Side-chain swaps in an antibody Fv against a Vibrio DUF4174 protein

The target was a DUF4174 domain-containing protein from Vibrio, possibly a single domain of it. The site was a mostly helical surface, with exposed leucines and a methionine set among charged residues, bordered by loops and a short strand.

Target sequence: MSRILLLLLCLLPLKGHSFPNSGYAWSHRSIIYFSPQRDEYVERFLLEALMNECDLKKRDIVTLVITEDGDSEPPWVKEHFDLGVLFNLFQIHSQQHTAVLIDKDGQEKLRWGKKTNWQTLKQVIDNTDLGKQEKKRRKDPCSI

Starting Fv: VH: EVQLVESGGGLVQPGGSLRLSCAASGFTFSDSFLSWVRQAPGKGLEWVSLITDRSRPYYADSVKGRFIISRDNSKNTLYLQMNSLRAEDTAVYYCARLSSNAIKDVWGQGTTVTVSS VL: DIQLTQSPSFLSASVGDRVTITCRASQGDDNILAWYQQKPGKAPKLLIYGASNLASGVPSRFSGSGSGTEFKLTISSLQPEDFATYYCQQLSDKLRFTFGQGTRLEIK

Folding the sequences together gives this model.
Amino acid sequence: MSRILLLLLCLLPLKGHSFPNSGYAWSHRSIIYFSPQRDEYVERFLLEALMNECDLKKRDIVTLVITEDGDSEPPWVKEHFDLGVLFNLFQIHSQQHTAVLIDKDGQEKLRWGKKTNWQTLKQVIDNTDLGKQEKKRRKDPCSI
Amino acid sequence: EVQLVESGGGLVQPGGSLRLSCAASGFTFSDSFLSWVRQAPGKGLEWVSLITDRSRPYYADSVKGRFIISRDNSKNTLYLQMNSLRAEDTAVYYCARLSSNAIKDVWGQGTTVTVSS
Amino acid sequence: DIQLTQSPSFLSASVGDRVTITCRASQGDDNILAWYQQKPGKAPKLLIYGASNLASGVPSRFSGSGSGTEFKLTISSLQPEDFATYYCQQLSDKLRFTFGQGTRLEIK
């Protein structure tokens, strides 16, 4: 079973969130930040995501935090999914901070540790064929 | 309308205590990271403290152990309890919400704290 | 913690001039640098976020650039309302914010 199909099956019941539907049309990209617990690195990631919200919206990126001790941001993730399954699916090592970028095709495009390099992440997306096409069509969602 | 309004500033003697309040409106307070930033007369901005949506506090070294940041989500209010005040704590104190980049960065008008003999 | 050093600390310029203010960080961090404008007696106002993105409602004569340890704020043609103090700001590894010391821009 492809990682795209597994991700869709795990996330489909969550209508109203920026998740791809049943594997035919991806509506968003995902950053999944895995951590042992909600610590200062998670809080830094969440704050940095807020500070980059406009650039994330421009690229249809949603962010998720998932912890080994059973927490998530947003909270609905832990309510609907077994978080341990997600750790196994993405092959995340215990007691480490690991983040992954999943593109609209369901493929992992980037993997990193504690500290997010937001410019690198934007460049990786913008240099894909789809990202280049989207950049030409992009309207600024952060305008008043 | 998104607003932050500070209060509780005043004149206090060295070694004294003061509690600042920041009343919030127009946004979901419980989801926000909130900060205190101060500015001494004629000086630059100095970050003082941050509190997360889970009420985890962070402090600048200059105030650690003397200041306590807290929040009351039922009252949409951020607090800064300032103890063992020193003359160098004299400043205008701003509260700020750090929930978004361009559109949602919100600052209060500031409240003045003067620590003098 | 990251230390931010702005240059120059004071700048005198005329309406219509192009000015550049530099912010140097003690450690390379590529993306969470902001620029603020502050007028006397007022709270700071966000101009630039993410090093190069213009905040909503900010005139297009303002621009930000840079990466790593060196960042610049440029005003392409000064207007009377641009005379203010400018601060860069960065988030440190331990959820501590650091401001530069400020650059006061005065009319010549």

All structures were predicted, and each verdict on binding came from assessing those modelled interfaces, with nothing measured. Numbering runs sequentially along each chain. Binder residues carry VH or VL, and residues without a prefix are the target's.

In the starting model, CDR-H2 faced Arg38, Glu43 and Asp71, while CDR-L3 lay along the helix from Glu40 to Met51. Each design was made from, and compared with, the best so far, called the incumbent.

1. Swapping VH arginine 56 to tyrosine, VH isoleucine 103 to leucine and VL glycine 50 to leucine gave a far poorer predicted binder. No reliable pose emerged, leaving only the old contacts as clues. VH Arg56 had formed a salt bridge with Glu43, which neutral tyrosine cannot do, while the other two positions had only grazed the target. The lost charge was a plausible cause, though not an isolated one.

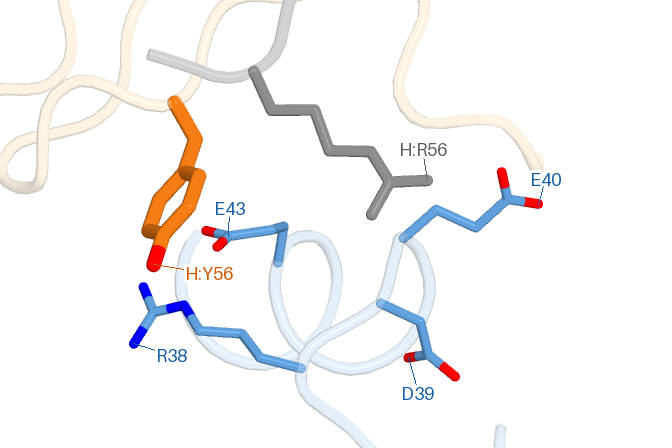
VH arginine 56 to tyrosine near Asp39 and Glu43, with the old side chain gray, the new one orange and target residues blue. These views use one predicted model apiece and draw its polar contacts as dashes; only those that persist from model to model count as bonds in the text.

2. With VH arginine 54 to serine, VH serine 100 to aspartate and VH asparagine 101 to serine, the Fv was a much poorer predicted binder. It could not be placed with confidence. VH Arg54 had paired with Asp71 and VH Asn101 had rested on Met51, contacts that a short serine might not reach. VH Asp100 may also have brought negative charge too near Glu53.

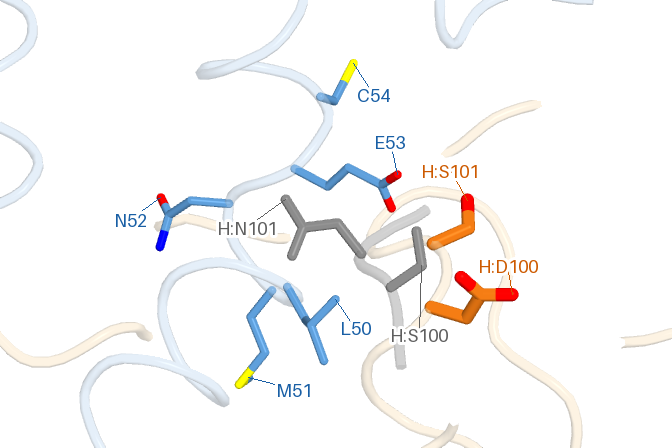
VH asparagine 101 to serine and VH serine 100 to aspartate, beside Leu50 through Cys54.

3. VH threonine 52 to serine, VL asparagine 53 to phenylalanine and VL lysine 94 to glycine produced a better predicted binder, which became the incumbent. VH Ser52 kept a hydroxyl and the hydrogen bond to Glu43. VL Phe53 traded a hydrogen bond to Asp55 for packing against Cys54 and Asp55, while VL Gly94 only skimmed Glu40 and Arg44, as the lysine had. The new packing was the most visible change, but any of the swaps could have contributed.

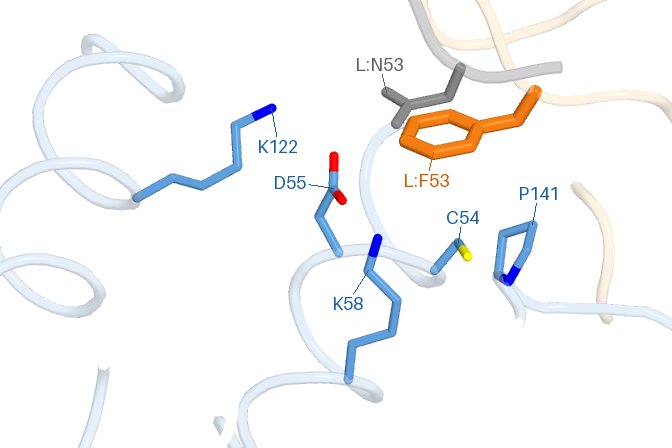
VL asparagine 53 to phenylalanine, with Cys54, Asp55 and Lys58.

4. A far poorer predicted binder came from VH aspartate 53 to leucine, VL serine 92 to tryptophan and VL leucine 95 to glutamate. Its pose was uncertain. VH Asp53 had been salt-bridged to Arg38, and VL Leu95 had nestled among Glu40, Glu43, Arg44 and Leu47. A glutamate there would probably be repelled by the two target glutamates, and the tryptophan may have crowded Arg44.

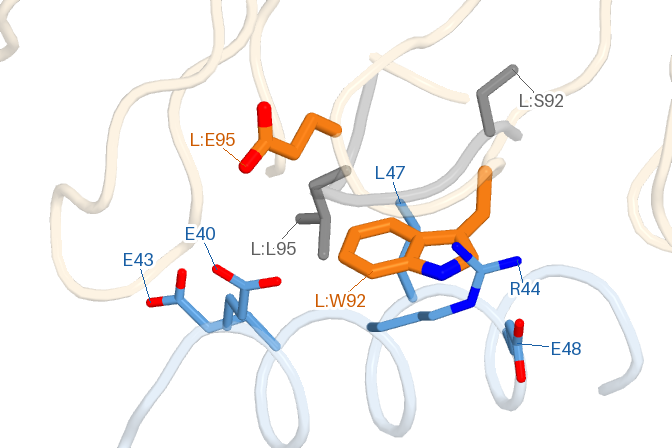
VL leucine 95 to glutamate and VL serine 92 to tryptophan, laid onto the earlier pose near Glu40, Glu43 and Arg44.

5. VH aspartate 53 to glutamine, VH leucine 98 to methionine and VL leucine 95 to arginine also made a much poorer predicted binder, with no dependable pose. The charge facing Arg38 was again removed, and both leucines had touched Leu47. Arginine might seem suited to the nearby glutamates, but VL Leu95 also lay against Arg44, so a compact nonpolar side chain may have fitted better than either charge.

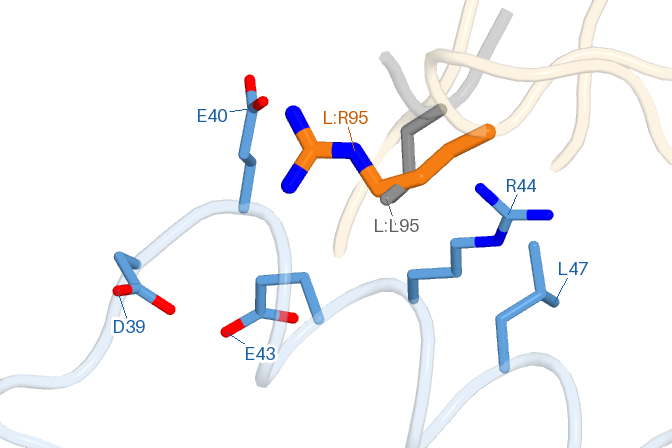
VL leucine 95 to arginine among Glu40, Glu43, Arg44 and Leu47.

6. The next design combined VH asparagine 101 to lysine, VL isoleucine 32 to valine and VL phenylalanine 53 to serine. It was a better predicted binder and took over as incumbent. VL Val32 preserved the packing on Glu48 and Met51. However, VH Lys101 gave up a hydrogen bond to the Cys142 backbone, and VL Ser53 only brushed Cys54 and Cys142. The contacts did not explain the gain, though they suggested the phenylalanine was dispensable.

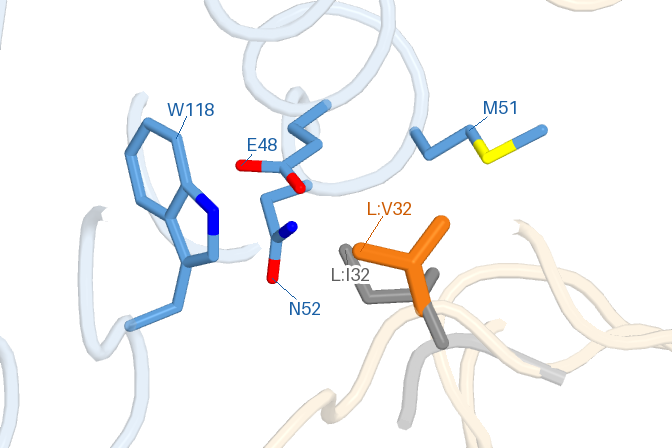
VL isoleucine 32 to valine beside Glu48, Met51 and Trp118.

7. Changing VH phenylalanine 33 to asparagine and VL aspartate 30 to histidine yielded a poorer predicted binder. The ring of VH Phe33 had lain against Glu43, whereas asparagine made only a glancing contact with Leu47. VL His30 gained packing and a hydrogen bond with Arg44, but VL Asp93 lost its salt bridge to that same arginine. The new contact may simply have displaced an existing one.

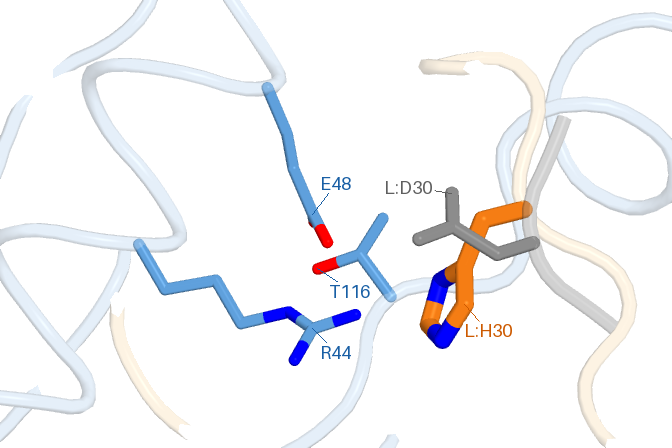
VL aspartate 30 to histidine near Arg44, Glu48 and Thr116.

8. After VH phenylalanine 33 to methionine, VL asparagine 31 to tryptophan and VL serine 53 to aspartate, the design was a far poorer predicted binder. VH Met33 touched Leu47 instead of Glu43, and VL Asp53 sat close to Asp55, where the two carboxylates probably repelled each other. VL Trp31 found new packing on Lys115, which did not rescue the combination.

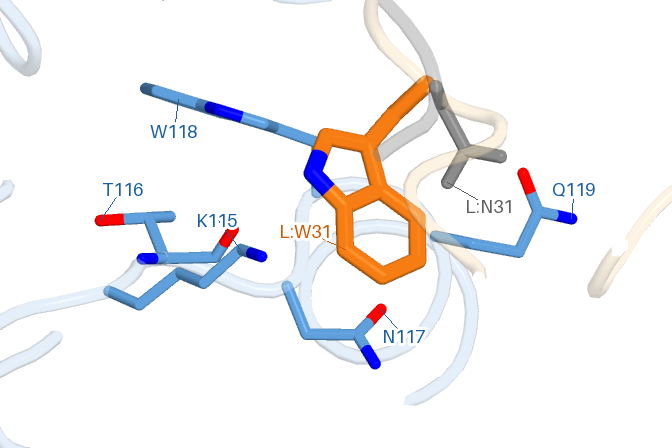
VL asparagine 31 to tryptophan alongside Lys115 through Gln119.

9. VH aspartate 53 to serine, VL serine 53 to asparagine and VL serine 92 to aspartate left a much poorer predicted binder. VH Ser53 still reached Arg38, but with a hydrogen bond in place of the salt bridge. Nearby, VH Phe33 came off Glu43, VH Tyr58 off Glu40 and VH Arg56 off the Arg38 backbone, suggesting that the whole patch had loosened. VL Asp92 kept its backbone hydrogen bond to Arg44, and VL Asn53 made little contact.

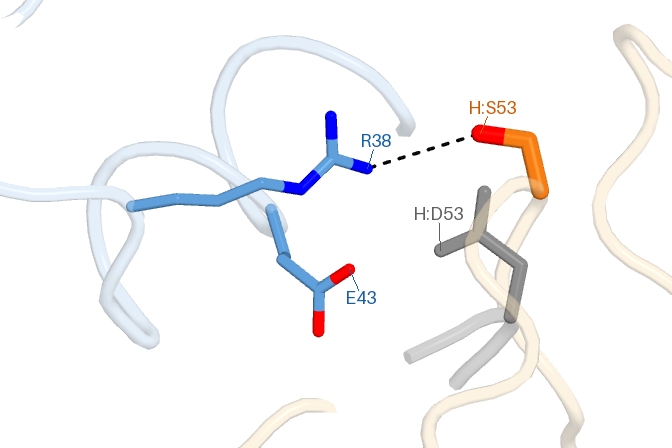
VH aspartate 53 to serine, with Arg38 and Glu43.

10. Together, VH phenylalanine 33 to histidine, VH tyrosine 58 to arginine and VL glycine 50 to threonine resulted in a far poorer predicted binder. No trustworthy pose was available to inspect. Both aromatic residues had engaged Glu43, the phenylalanine by packing and the tyrosine by a hydrogen bond, so replacing both probably disturbed that patch. The threonine also added bulk near Met51.

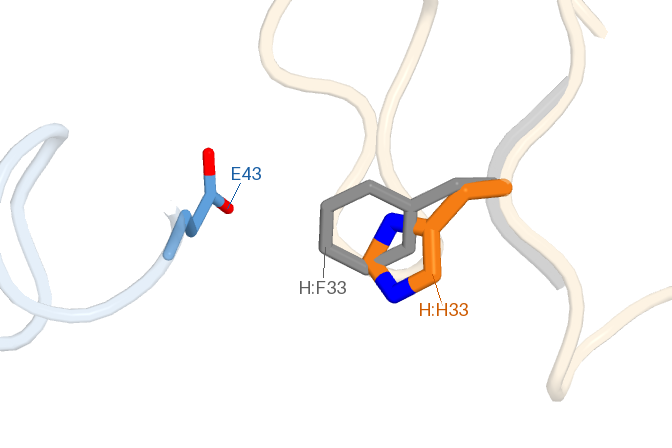
VH phenylalanine 33 to histidine, laid onto the earlier pose beside Glu43.

11. Pairing VH isoleucine 103 to proline with VL glycine 94 to serine made the Fv a poorer predicted binder. VH Ile103 had packed against Leu50, while proline only grazed Cys142. VL Ser94 stayed marginal to the interface. The lost hydrophobic contact, or proline's constraint on CDR-H3, could have accounted for the drop.

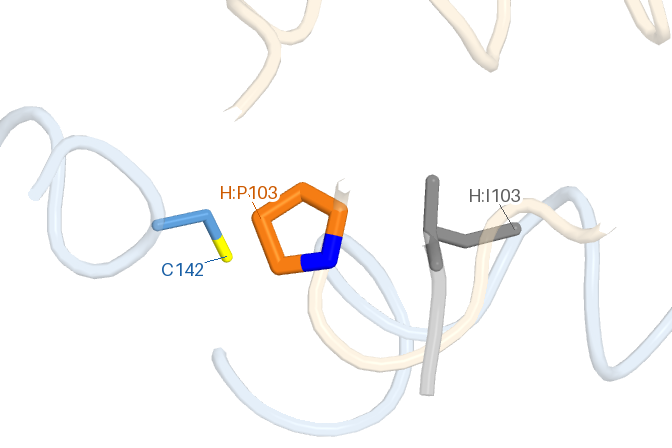
VH isoleucine 103 to proline near Cys142, with the old binder laid onto the new pose.

12. VH aspartate 53 to threonine, VH arginine 54 to serine and VH arginine 56 to lysine, all in CDR-H2, gave a poorer predicted binder. Their salt bridges to Arg38, Asp71 and Glu43 disappeared. VH Thr53 hydrogen-bonded to Arg38 and VH Ser54 to Glu43, but VH Lys56 hardly reached Glu43 despite keeping its charge. The pose shifted and picked up packing on Leu46 and Leu50, which may have softened the loss.

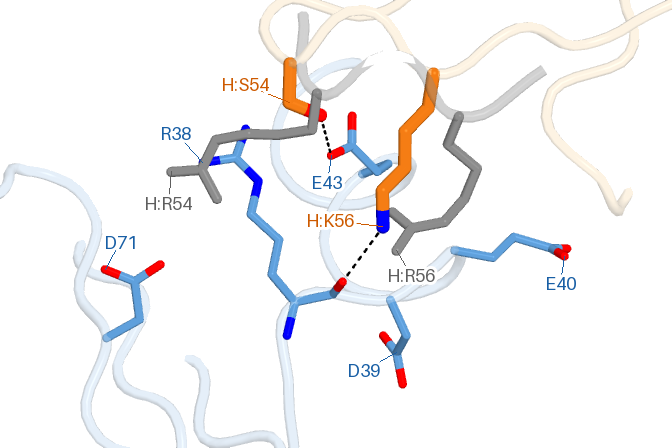
VH arginine 54 to serine and VH arginine 56 to lysine, with Arg38, Glu43 and Asp71.

13. The design carrying VH arginine 54 to aspartate, VH serine 100 to methionine and VL valine 32 to phenylalanine was a much poorer predicted binder. Its placement was unresolved. The charge reversal would have set an acid opposite Asp71, the arginine's former partner. Phenylalanine may also have been too large for the spot by Glu48 and Met51 that had accepted isoleucine and valine.

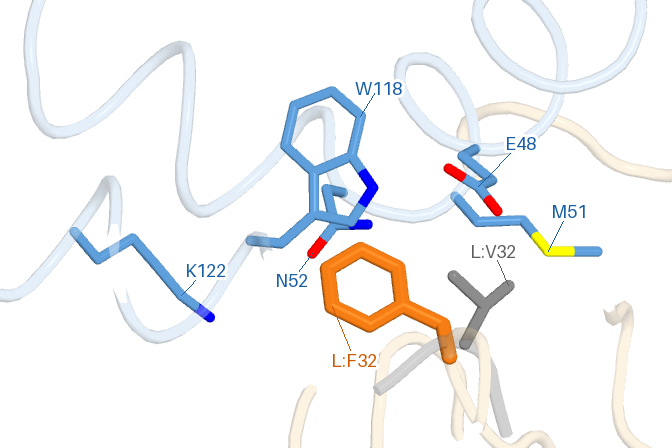
VL valine 32 to phenylalanine, laid onto the earlier pose near Glu48, Met51 and Trp118.

14. Swapping VH lysine 101 to asparagine and VL aspartate 30 to proline gave a better predicted binder, and both swaps passed into the incumbent. VH Asn101 packed against Cys54 and Cys142, where lysine had made only faint contacts elsewhere. VL Pro30 met Asn117, whereas aspartate had lacked a steady partner. The pose shifted, bringing VH Phe33 onto Leu46 and VH Ser100 onto Asn52 and the Glu53 backbone, so the gain may have reflected a better overall fit.

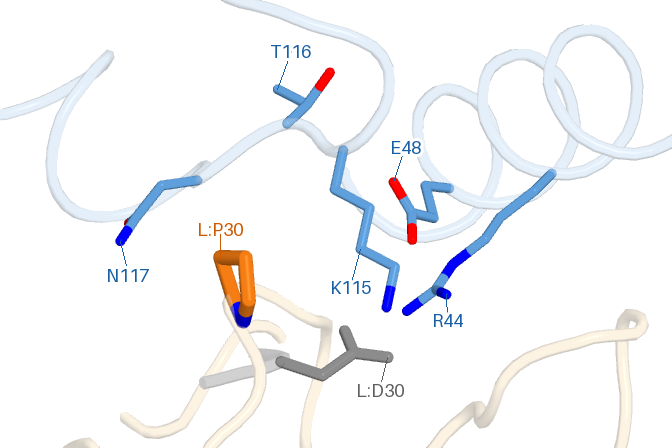
VL aspartate 30 to proline near Arg44, Glu48 and Asn117.

15. With VH arginine 54 to serine and VL proline 30 to aspartate, the result was a far poorer predicted binder. VH Ser54 exchanged the Asp71 salt bridge and Arg38 packing for a hydrogen bond to Glu43. VL Asp30 lost Asn117 and sat near the like-charged Glu48, and VH Ser100 let go of Asn52 and Glu53. Either swap could have been costly.

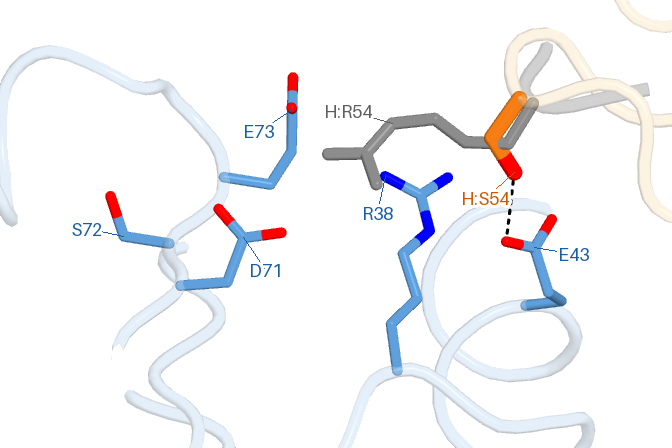
VH arginine 54 to serine, with Arg38, Glu43 and Asp71.

16. VH serine 99 to asparagine, VL leucine 91 to serine and VL leucine 95 to arginine produced a much poorer predicted binder, without a convincing pose. VL Leu91 had covered Leu47 and Glu48, and VL Leu95 had covered Glu40, Glu43 and Arg44. Making both polar probably removed much of the packing between CDR-L3 and the helix.

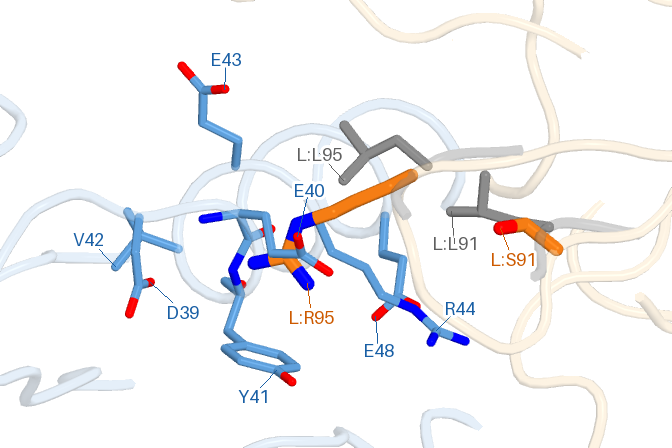
VL leucine 95 to arginine and VL leucine 91 to serine, laid onto the earlier pose near Glu40, Arg44 and Glu48.

Design 14 was the best of the series, a far better predicted binder than the start, with a confidently modelled interface. It differed from the start by VH threonine 52 to serine, VL aspartate 30 to proline, VL isoleucine 32 to valine, VL asparagine 53 to serine and VL lysine 94 to glycine.

Final Fv: VH: EVQLVESGGGLVQPGGSLRLSCAASGFTFSDSFLSWVRQAPGKGLEWVSLISDRSRPYYADSVKGRFIISRDNSKNTLYLQMNSLRAEDTAVYYCARLSSNAIKDVWGQGTTVTVSS VL: DIQLTQSPSFLSASVGDRVTITCRASQGDPNVLAWYQQKPGKAPKLLIYGASSLASGVPSRFSGSGSGTEFKLTISSLQPEDFATYYCQQLSDGLRFTFGQGTRLEIK

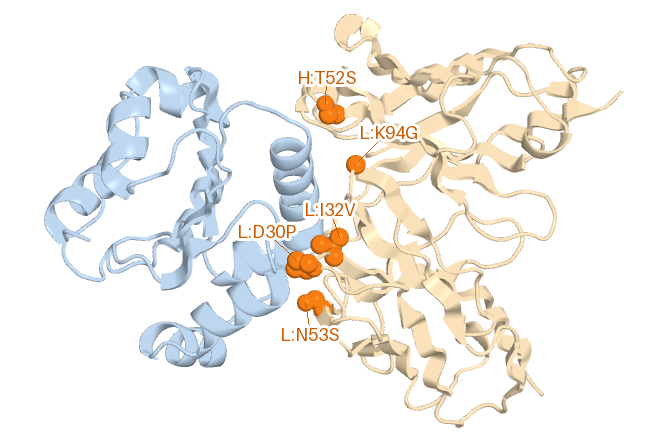
The final complex, with the target pale blue, the binder pale orange and side chains that differ from the start as orange spheres.

Against this target, the predictions favored nonpolar packing along the helix from Glu40 to Met51, supplied by VL Leu91, VL Leu95, VL Phe97 and a modest aliphatic residue such as VL Val32. Around Glu43, they favored the aromatic VH Phe33 and VH Tyr58, a small hydroxyl as in VH Ser52, and the long VH Arg56. Charge pairs flanked this core: VH Asp53 with Arg38, VH Arg54 with Asp71, and the unvaried VL Asp29 and VL Asp93 with Arg44 and Lys115. At the edges, the best model used compact neutral residues, namely VL Pro30, VL Ser53, VH Ser100 and VH Asn101.

The predictions disfavored designs that put either charge in place of VL Leu95, removed the CDR-H2 charge pairs, replaced the aromatics near Glu43, or set acids beside Glu48 or Asp55. Since every design carried several swaps, these preferences remained inferences from combinations.